# A nanobody against the RRM domain of polypyrimidine tract-binding protein homolog 3

Target, from Arabidopsis thaliana: NRILLVTIHHMLYPITVDVLHQVFSPYGFVEKLVTFQKSAGFQALIQYQVQQCAASARTALQGRNIYDGCCQLDIQFSNLEELQVNYNND

Starting nanobody (VHH): QVQLAESGGGLVQPGGSLRLSCSASGGTFSISIMGWYRQAPGKQRELVASILDAGRVYTNYADSVKGRFTISRDNVEKRVYLEMNNLKPEDTAVYYCNARLPFGSYWGQGTQVTVSS

Here is the predicted structure of the unmutated complex.
Amino acid sequence: NRILLVTIHHMLYPITVDVLHQVFSPYGFVEKLVTFQKSAGFQALIQYQVQQCAASARTALQGRNIYDGCCQLDIQFSNLEELQVNYNND
Amino acid sequence: QVQLAESGGGLVQPGGSLRLSCSASGGTFSISIMGWYRQAPGKQRELVASILDAGRVYTNYADSVKGRFTISRDNVEKRVYLEMNNLKPEDTAVYYCNARLPFGSYWGQGTQVTVSS
Repeated sequence: NRILLVTIHHMLYPITVDVLHQVFSPYGFVEKLVTFQKSAGFQALIQYQVQQCAASARTALQGRNIYDGCCQLDIQFSNLEELQVNYNND
Repeated sequence: QVQLAESGGGLVQPGGSLRLSCSASGGTFSISIMGWYRQAPGKQRELVASILDAGRVYTNYADSVKGRFTISRDNVEKRVYLEMNNLKPEDTAVYYCNARLPFGSYWGQGTQVTVSS
């Protein structure tokens, strides 16, 4: 639960790792941040040091547009057990 | 929290050129979408040009200024420029520098450009 899965909707401008660091760093130390492009949209995994920071970030940021009229944040908790199941479920 | 200061406006004859400059302080300039907007009396404020540096430089121009105006930026000095060539009377307006940052949009006070014979 210390990892967020972020999907960005209505992306009119490219969103970089630097932008995501600026957006998510106020809520705690970001240990890892990776971005990837999926057919369903632009996504990022953001790992905080502790769950409390991830929870604070989701509460503060969910549904907000990074830029006016653009780039709406849709934030879900990532579950390591779900990632391990997907990884091992070959 | 971002402060913007425009300069370079003035009176110029049709066909002339001007270079607008905008200095920025506060905030993180490198992730900003910088832009120039203009507003003529009795008209709505409209986008003139915008620029974003996100690995590549992305620019956008209003159709009415394409080929005549060029936007550029200096991330080290935190400045944005608008080179305006072949100016026309319809370019007469107050020109505003704009900075769009995550969760915020900031405006300068504007600089008057008047194109008149």

## The site

The site combined helical residues of the target (Asp18, Val19, Gln22, Val23 and Leu61) with Leu73 on a strand and two loops, one carrying Tyr13 and Pro14, the other running from Arg64 through Asp68. Numbering is sequential along each chain and follows no antibody scheme. All structures and changes in binding described here were computed, not measured.

The starting binder used all three complementarity-determining regions (CDRs). In CDR1, Ile31 lay against the target's Val19 and Gln22, and Ile33 against Tyr13 and Tyr67. In CDR2, Leu52, Ala54 and Tyr58 gathered around the target's Pro14. In CDR3, Arg100 formed hydrogen bonds to the target, while Pro102 and Phe103 met its surface around Val23 and Ile66. Each mutant was made from the running best, initially this design, and compared with it.

## The surface around the target's Val23

With Ile31Tyr and Pro102Tyr introduced, the predicted affinity of the binder for the target fell sharply. Tyr31 kept the isoleucine's contacts with Val19 and Gln22 and its backbone hydrogen bond to Tyr67, and also reached Asp18. Tyr102 retained Val23 and gained Gln22, but gave up the proline's contacts with Ile66 and Tyr67. That retreat from the target's loop was a plausible cause, although the two swaps could not be judged separately.

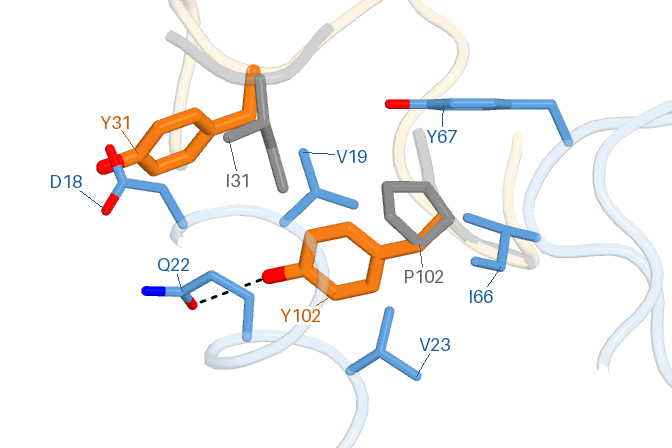
Ile31Tyr and Pro102Tyr near the target's Asp18, Val19, Gln22, Val23, Ile66 and Tyr67, with old side chains in gray, new ones in orange and target residues in blue. Only one of the repeated predictions is pictured each time, with dashes for its possible hydrogen bonds; only those that persist from model to model count as bonds in the text.

What Pro102Met produced was weaker predicted binding. The methionine held on to Val23 and Ile66, exchanged Tyr67 for Leu61, and formed a backbone hydrogen bond with Ile66. The binder also shifted on the target. Its Arg100 traded both hydrogen bonds for a salt bridge with Asp68, Leu52 left Pro14 and met Tyr67, and Tyr58 reached Tyr13. Proline restricts the backbone, so it may have held CDR3 in a shape worth more than these new contacts.

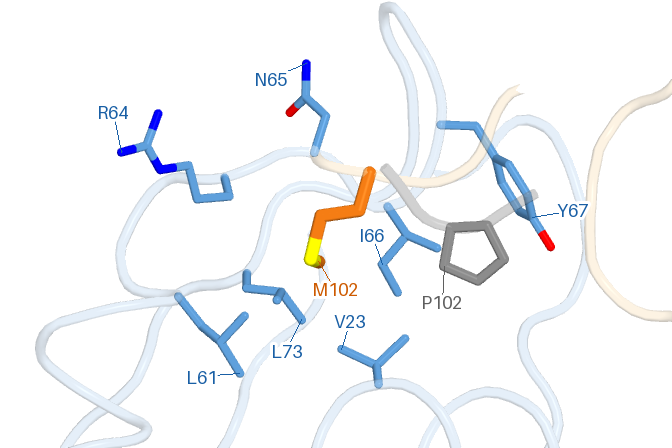
Pro102Met with the target's Val23, Leu61, Ile66, Tyr67 and neighboring residues.

## CDR3 along the target's Ile66 loop

In comparison to the running best, the binder carrying Leu101Lys showed a predicted loss of affinity. Both side chains only grazed the target's Ile66 and Tyr67, but the neighboring Arg100 lost its hydrogen bond to the backbone of Asp68. The cost was perhaps indirect, with a second positive charge unsettling the arginine.

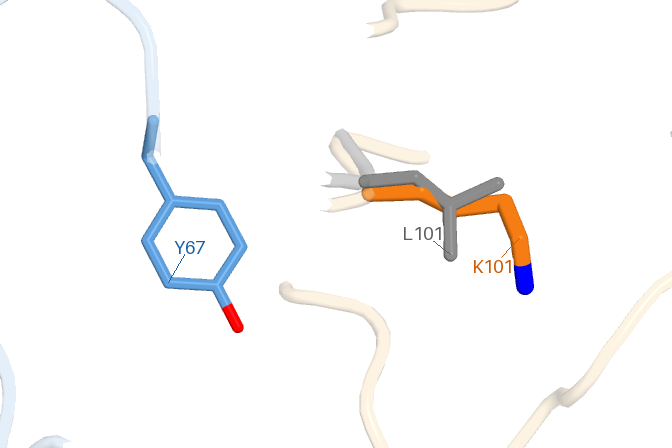
Leu101Lys beside the target's Tyr67.

The double mutant Leu101Ser and Phe103His was modelled as a weaker binder than the running best. Ser101 remained as peripheral as the leucine. Phe103 had occupied a pocket formed by the target's Val23, Leu61, Arg64, Asn65, Ile66 and Leu73, with a backbone hydrogen bond to Ile66. His103 lost all of this and merely brushed Gln22. A smaller, more polar ring probably suited the largely hydrophobic pocket poorly, though the serine may have contributed.

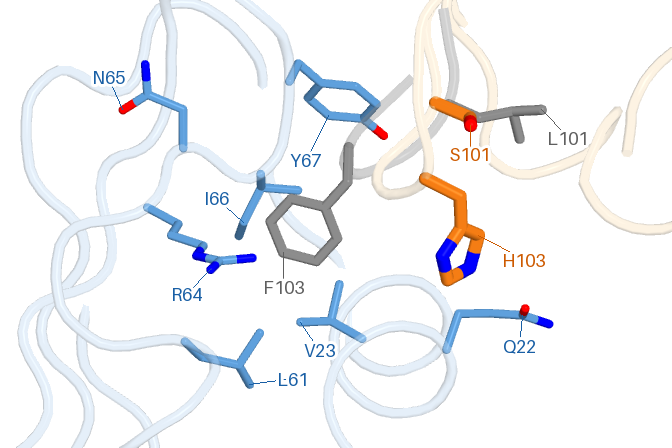
Leu101Ser and Phe103His with the target's Gln22, Val23, Leu61 and Arg64 through Tyr67.

Once Arg100Lys and Leu101Gly were introduced together, the computed affinity fell. Arg100 had formed hydrogen bonds to the target's Tyr13 and the backbone of Asp68, whereas Lys100 made only a glancing contact with Tyr67. Gly101 stayed at the margin, and the binder's Leu52 lost touch with Pro14. Either the missing hydrogen bonds or a loop loosened by glycine could have been responsible.

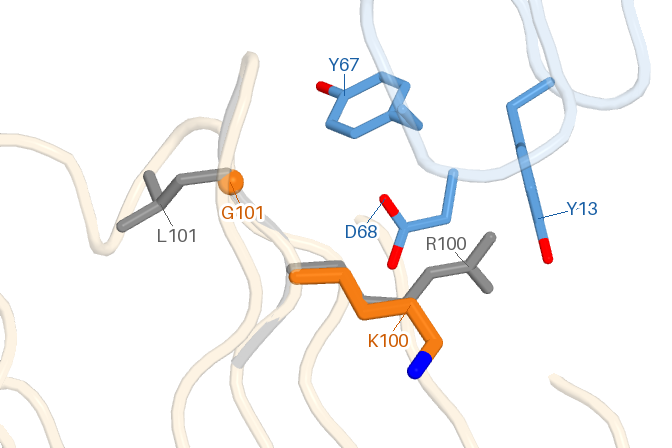
Arg100Lys and Leu101Gly near the target's Tyr13, Tyr67 and Asp68.

Phe103Trp produced much weaker binding in the prediction. The tryptophan preserved the backbone hydrogen bond to Ile66 and every pocket contact except Leu73. So small a difference hardly explained so large a loss. The bulkier double ring may have reached the same walls while fitting badly between them.

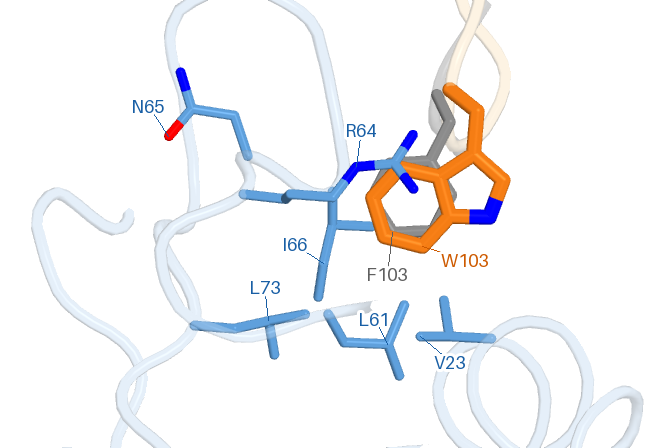
Phe103Trp among the target's Val23, Leu61, Arg64, Asn65, Ile66 and Leu73.

Compared with the running best, the binder carrying Leu101Ala showed essentially no change in predicted affinity, and the leucine was kept. Alanine skimmed the target's Ile66 and Tyr67 just as leucine had. A large side chain appeared dispensable here, suggesting that the earlier Leu101Lys had suffered from what it added more than from what it removed.

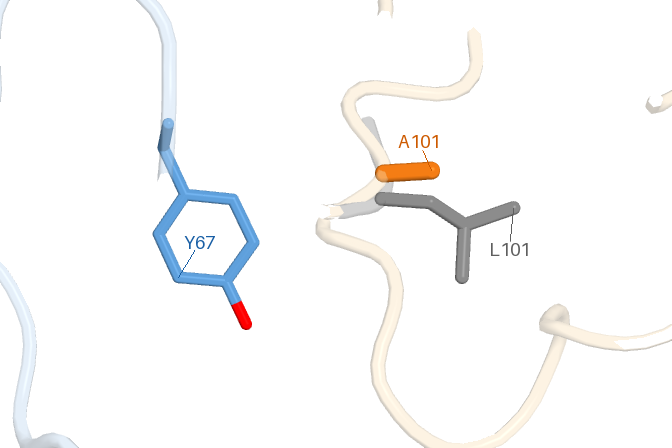
Leu101Ala beside the target's Tyr67.

As a variant of the running best, Arg100Tyr was predicted to be a far weaker binder. The tyrosine rested against the target's Asp68 but made neither of the arginine's hydrogen bonds. A rigid, neutral ring was probably a poor substitute for a flexible, positive side chain beside this acidic residue.

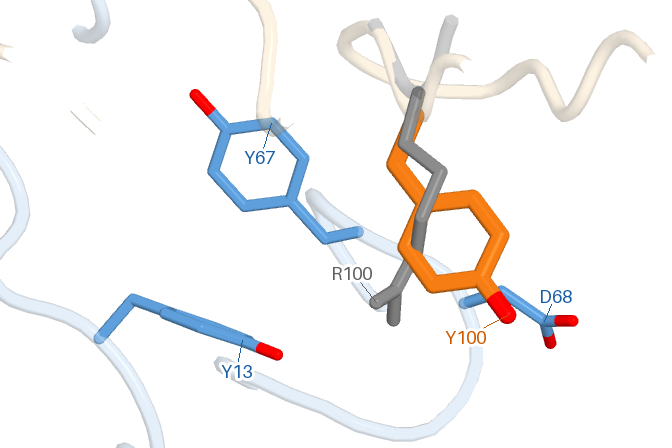
Arg100Tyr with the target's Tyr13, Tyr67 and Asp68.

## The CDR1 and CDR2 flanks

With Thr28Ser introduced in CDR1, the predicted affinity held about steady, and the swap was not carried forward. The threonine had scarcely reached the target's Gln22, while the serine formed a hydrogen bond to it. At the edge of an interface, such a bond often just replaces one to water, which may be why it brought no clear gain.

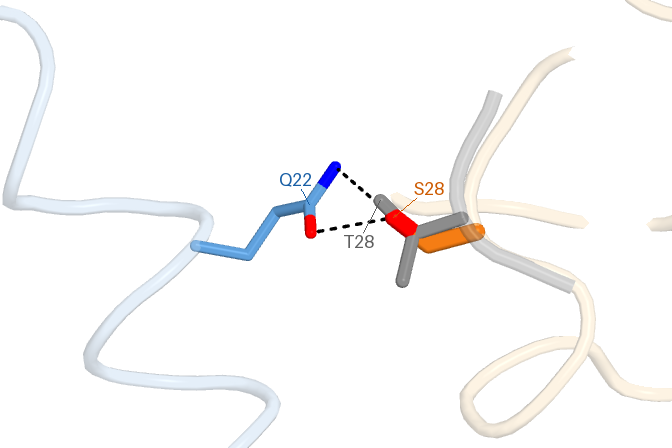
Thr28Ser beside the target's Gln22.

Together, Leu52Ile and Gly104Ser produced tighter predicted binding, and this mutant became the running best. In CDR2, Leu52 had touched both Tyr13 and Pro14 of the target, whereas Ile52 touched only Tyr13. Position 104, in CDR3, made no lasting contact before or after. The contacts therefore did not explain the gain. Both swaps restrict backbone freedom and might have steadied their loops, but neither was tested alone.

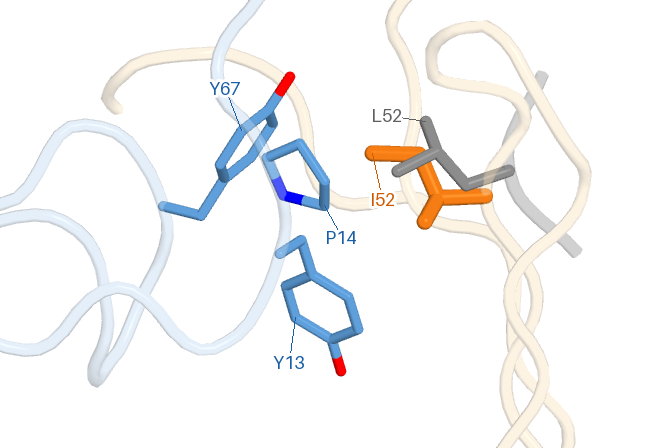
Leu52Ile with the target's Tyr13, Pro14 and Tyr67.

## CDR3 beside the target's Arg64 and Asp68

Relative to the new running best, the binder carrying Arg100Phe and Phe103Arg showed a large predicted loss of affinity. Phe100 lay against the target's Asp68 without the arginine's hydrogen bonds, much as tyrosine had. Arg103 kept the backbone hydrogen bond to Ile66, but lost the hydrophobic packing and brought its charge close to the target's Arg64. The binder's Pro102 gained a contact with Gln22. Repulsion and lost packing both looked costly, though the share due to each swap was unknown.

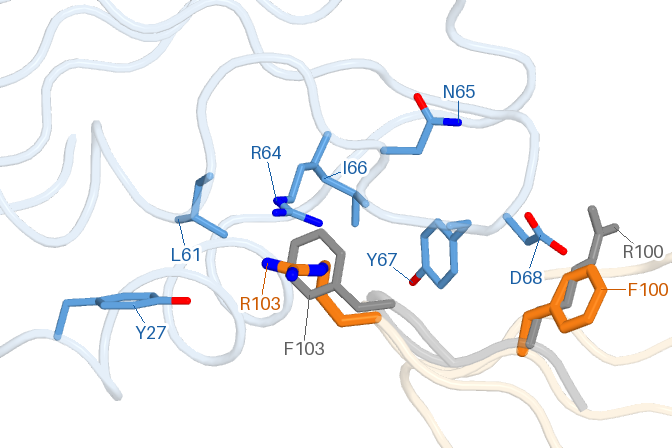
Arg100Phe and Phe103Arg with target residues including Leu61, Arg64, Ile66, Tyr67 and Asp68.

The Phe103Ser variant was computed to be a much weaker binder than the running best. In place of the ring's contacts with Val23, Leu61, Arg64, Asn65 and Ile66, serine managed only a faint touch on Ile66. The backbone hydrogen bond disappeared, as did the bond from the binder's Arg100 to Tyr13. Filling the pocket apparently helped to position the rest of CDR3.

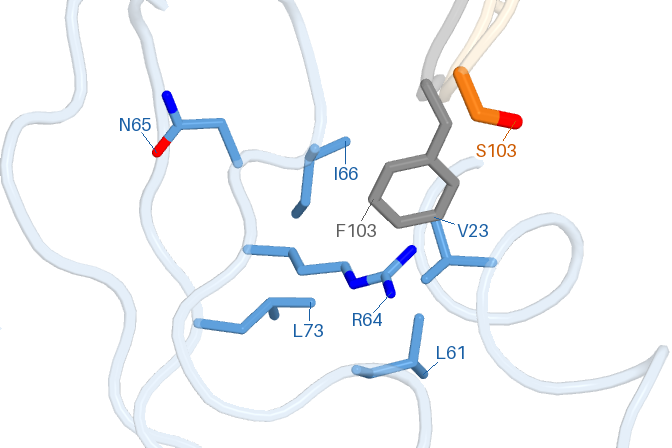
Phe103Ser with the target's Val23, Leu61, Arg64, Asn65, Ile66 and Leu73.

## The Pro14 loop, the pocket and the tyrosines

With Ala54Asp introduced in CDR2, the predicted affinity rose, and the swap joined Ile52 and Ser104 in the running best. Ala54 had touched the target's Pro14, but Asp54 had no stable partner. Other binder contacts rearranged: Ile52 moved from Tyr13 to Pro14, Val57 also reached Pro14, and Tyr58 gained Tyr13. Ile31 lost its contact with Val19 and its backbone hydrogen bond to Tyr67. The benefit seemed indirect, with the aspartate perhaps favoring solvent and letting its neighbors settle around the proline.

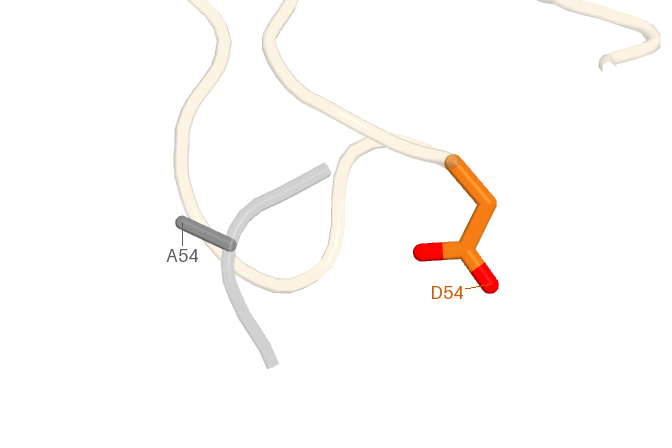
Ala54Asp, with the old binder laid onto the new pose and no target residue close enough to be drawn.

What Phe103Ile produced was far weaker predicted binding. No reliable bound arrangement emerged for this mutant, so its contacts could not be compared with those of phenylalanine. Hydrophobicity alone seemed insufficient, and a short, branched side chain presumably could not stand in for a flat ring.

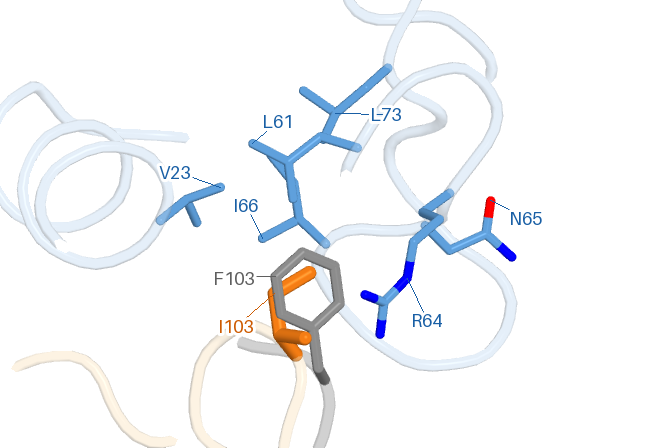
Phe103Ile with the target's Val23, Leu61, Arg64, Asn65, Ile66 and Leu73.

Against the running best, the binder carrying Ile52Trp showed a steep loss of modelled affinity. Trp52 kept the isoleucine's contact with Pro14 and added Tyr13. Elsewhere in the binder, Ile31 recovered Val19 and its hydrogen bond to Tyr67, and Arg100 formed a hydrogen bond to Tyr13. However, Tyr58 came away from Pro14 and Arg100 from Tyr67. The large ring may have crowded its neighbors, at a cost the added contacts did not repay.

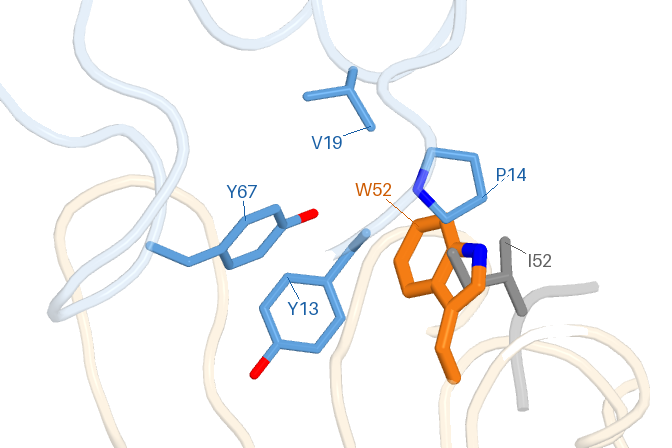
Ile52Trp with the target's Tyr13, Pro14, Val19 and Tyr67.

As a variant of the running best, Arg100Lys was predicted to be a stronger binder, and it was retained. By this stage Arg100 simply lay against the target's Tyr67, without its original hydrogen bonds. Lys100 contacted both Tyr13 and Tyr67, plausibly fitting its slimmer chain against the rings while preserving the positive charge. The same swap had fared worse earlier, but then it came with Leu101Gly and replaced an arginine that still made two hydrogen bonds. Either difference could have accounted for the reversal.

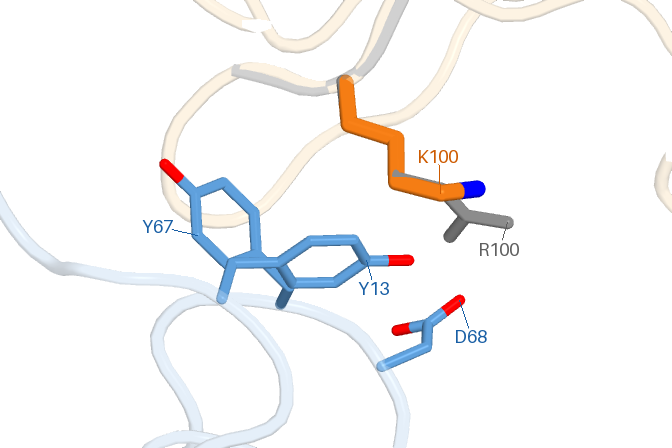
Arg100Lys with the target's Tyr13, Tyr67 and Asp68.

## The complex

The overall best design carried Leu52Ile, Ala54Asp, Arg100Lys and Gly104Ser. It was predicted to bind far better than the starting nanobody, with a confidently modelled interface.

Its sequence was: QVQLAESGGGLVQPGGSLRLSCSASGGTFSISIMGWYRQAPGKQRELVASIIDDGRVYTNYADSVKGRFTISRDNVEKRVYLEMNNLKPEDTAVYYCNAKLPFSSYWGQGTQVTVSS

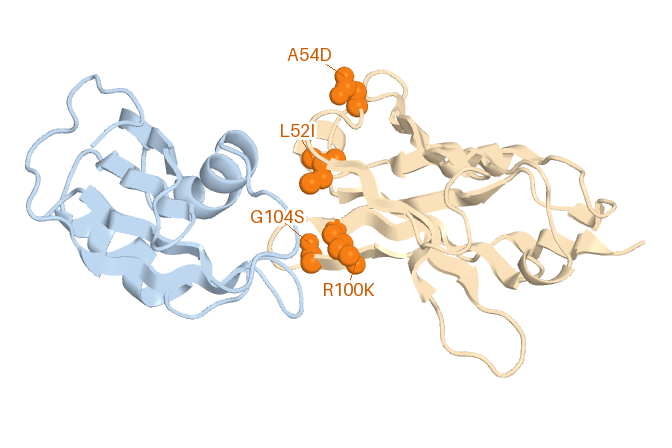
The whole final complex, with the target in pale blue, the binder in pale orange and side chains that differ from the start as orange spheres.

## What the target wanted from a binder

Most clearly, the predictions favored phenylalanine at binder position 103, seated among the target's Val23, Leu61, Arg64, Asn65 and Ile66, with a backbone hydrogen bond to Ile66. Every mutant with a larger, smaller, branched or charged replacement fared worse. They also favored proline at 102, against Val23 and Ile66, and a flexible, positive side chain at 100, ultimately lysine against Tyr13 and Tyr67. Position 101 accepted leucine or alanine.

Around the target's Pro14, the predictions favored a medium-sized aliphatic residue at binder position 52, supported by Val57 and Tyr58, and aspartate at 54 with no direct contact. Isoleucine at 52 and serine at 104 were supported only as a pair. Ile31 and Ile33 completed the interface, though neither was varied alone.

The features to avoid, according to the predictions, were aromatic rings at 100, tryptophan at 52 or 103, lysine at 101 beside Arg100, and probably any positive charge directed at the target's Arg64. An extra contact or hydrogen bond did not by itself promise tighter predicted binding.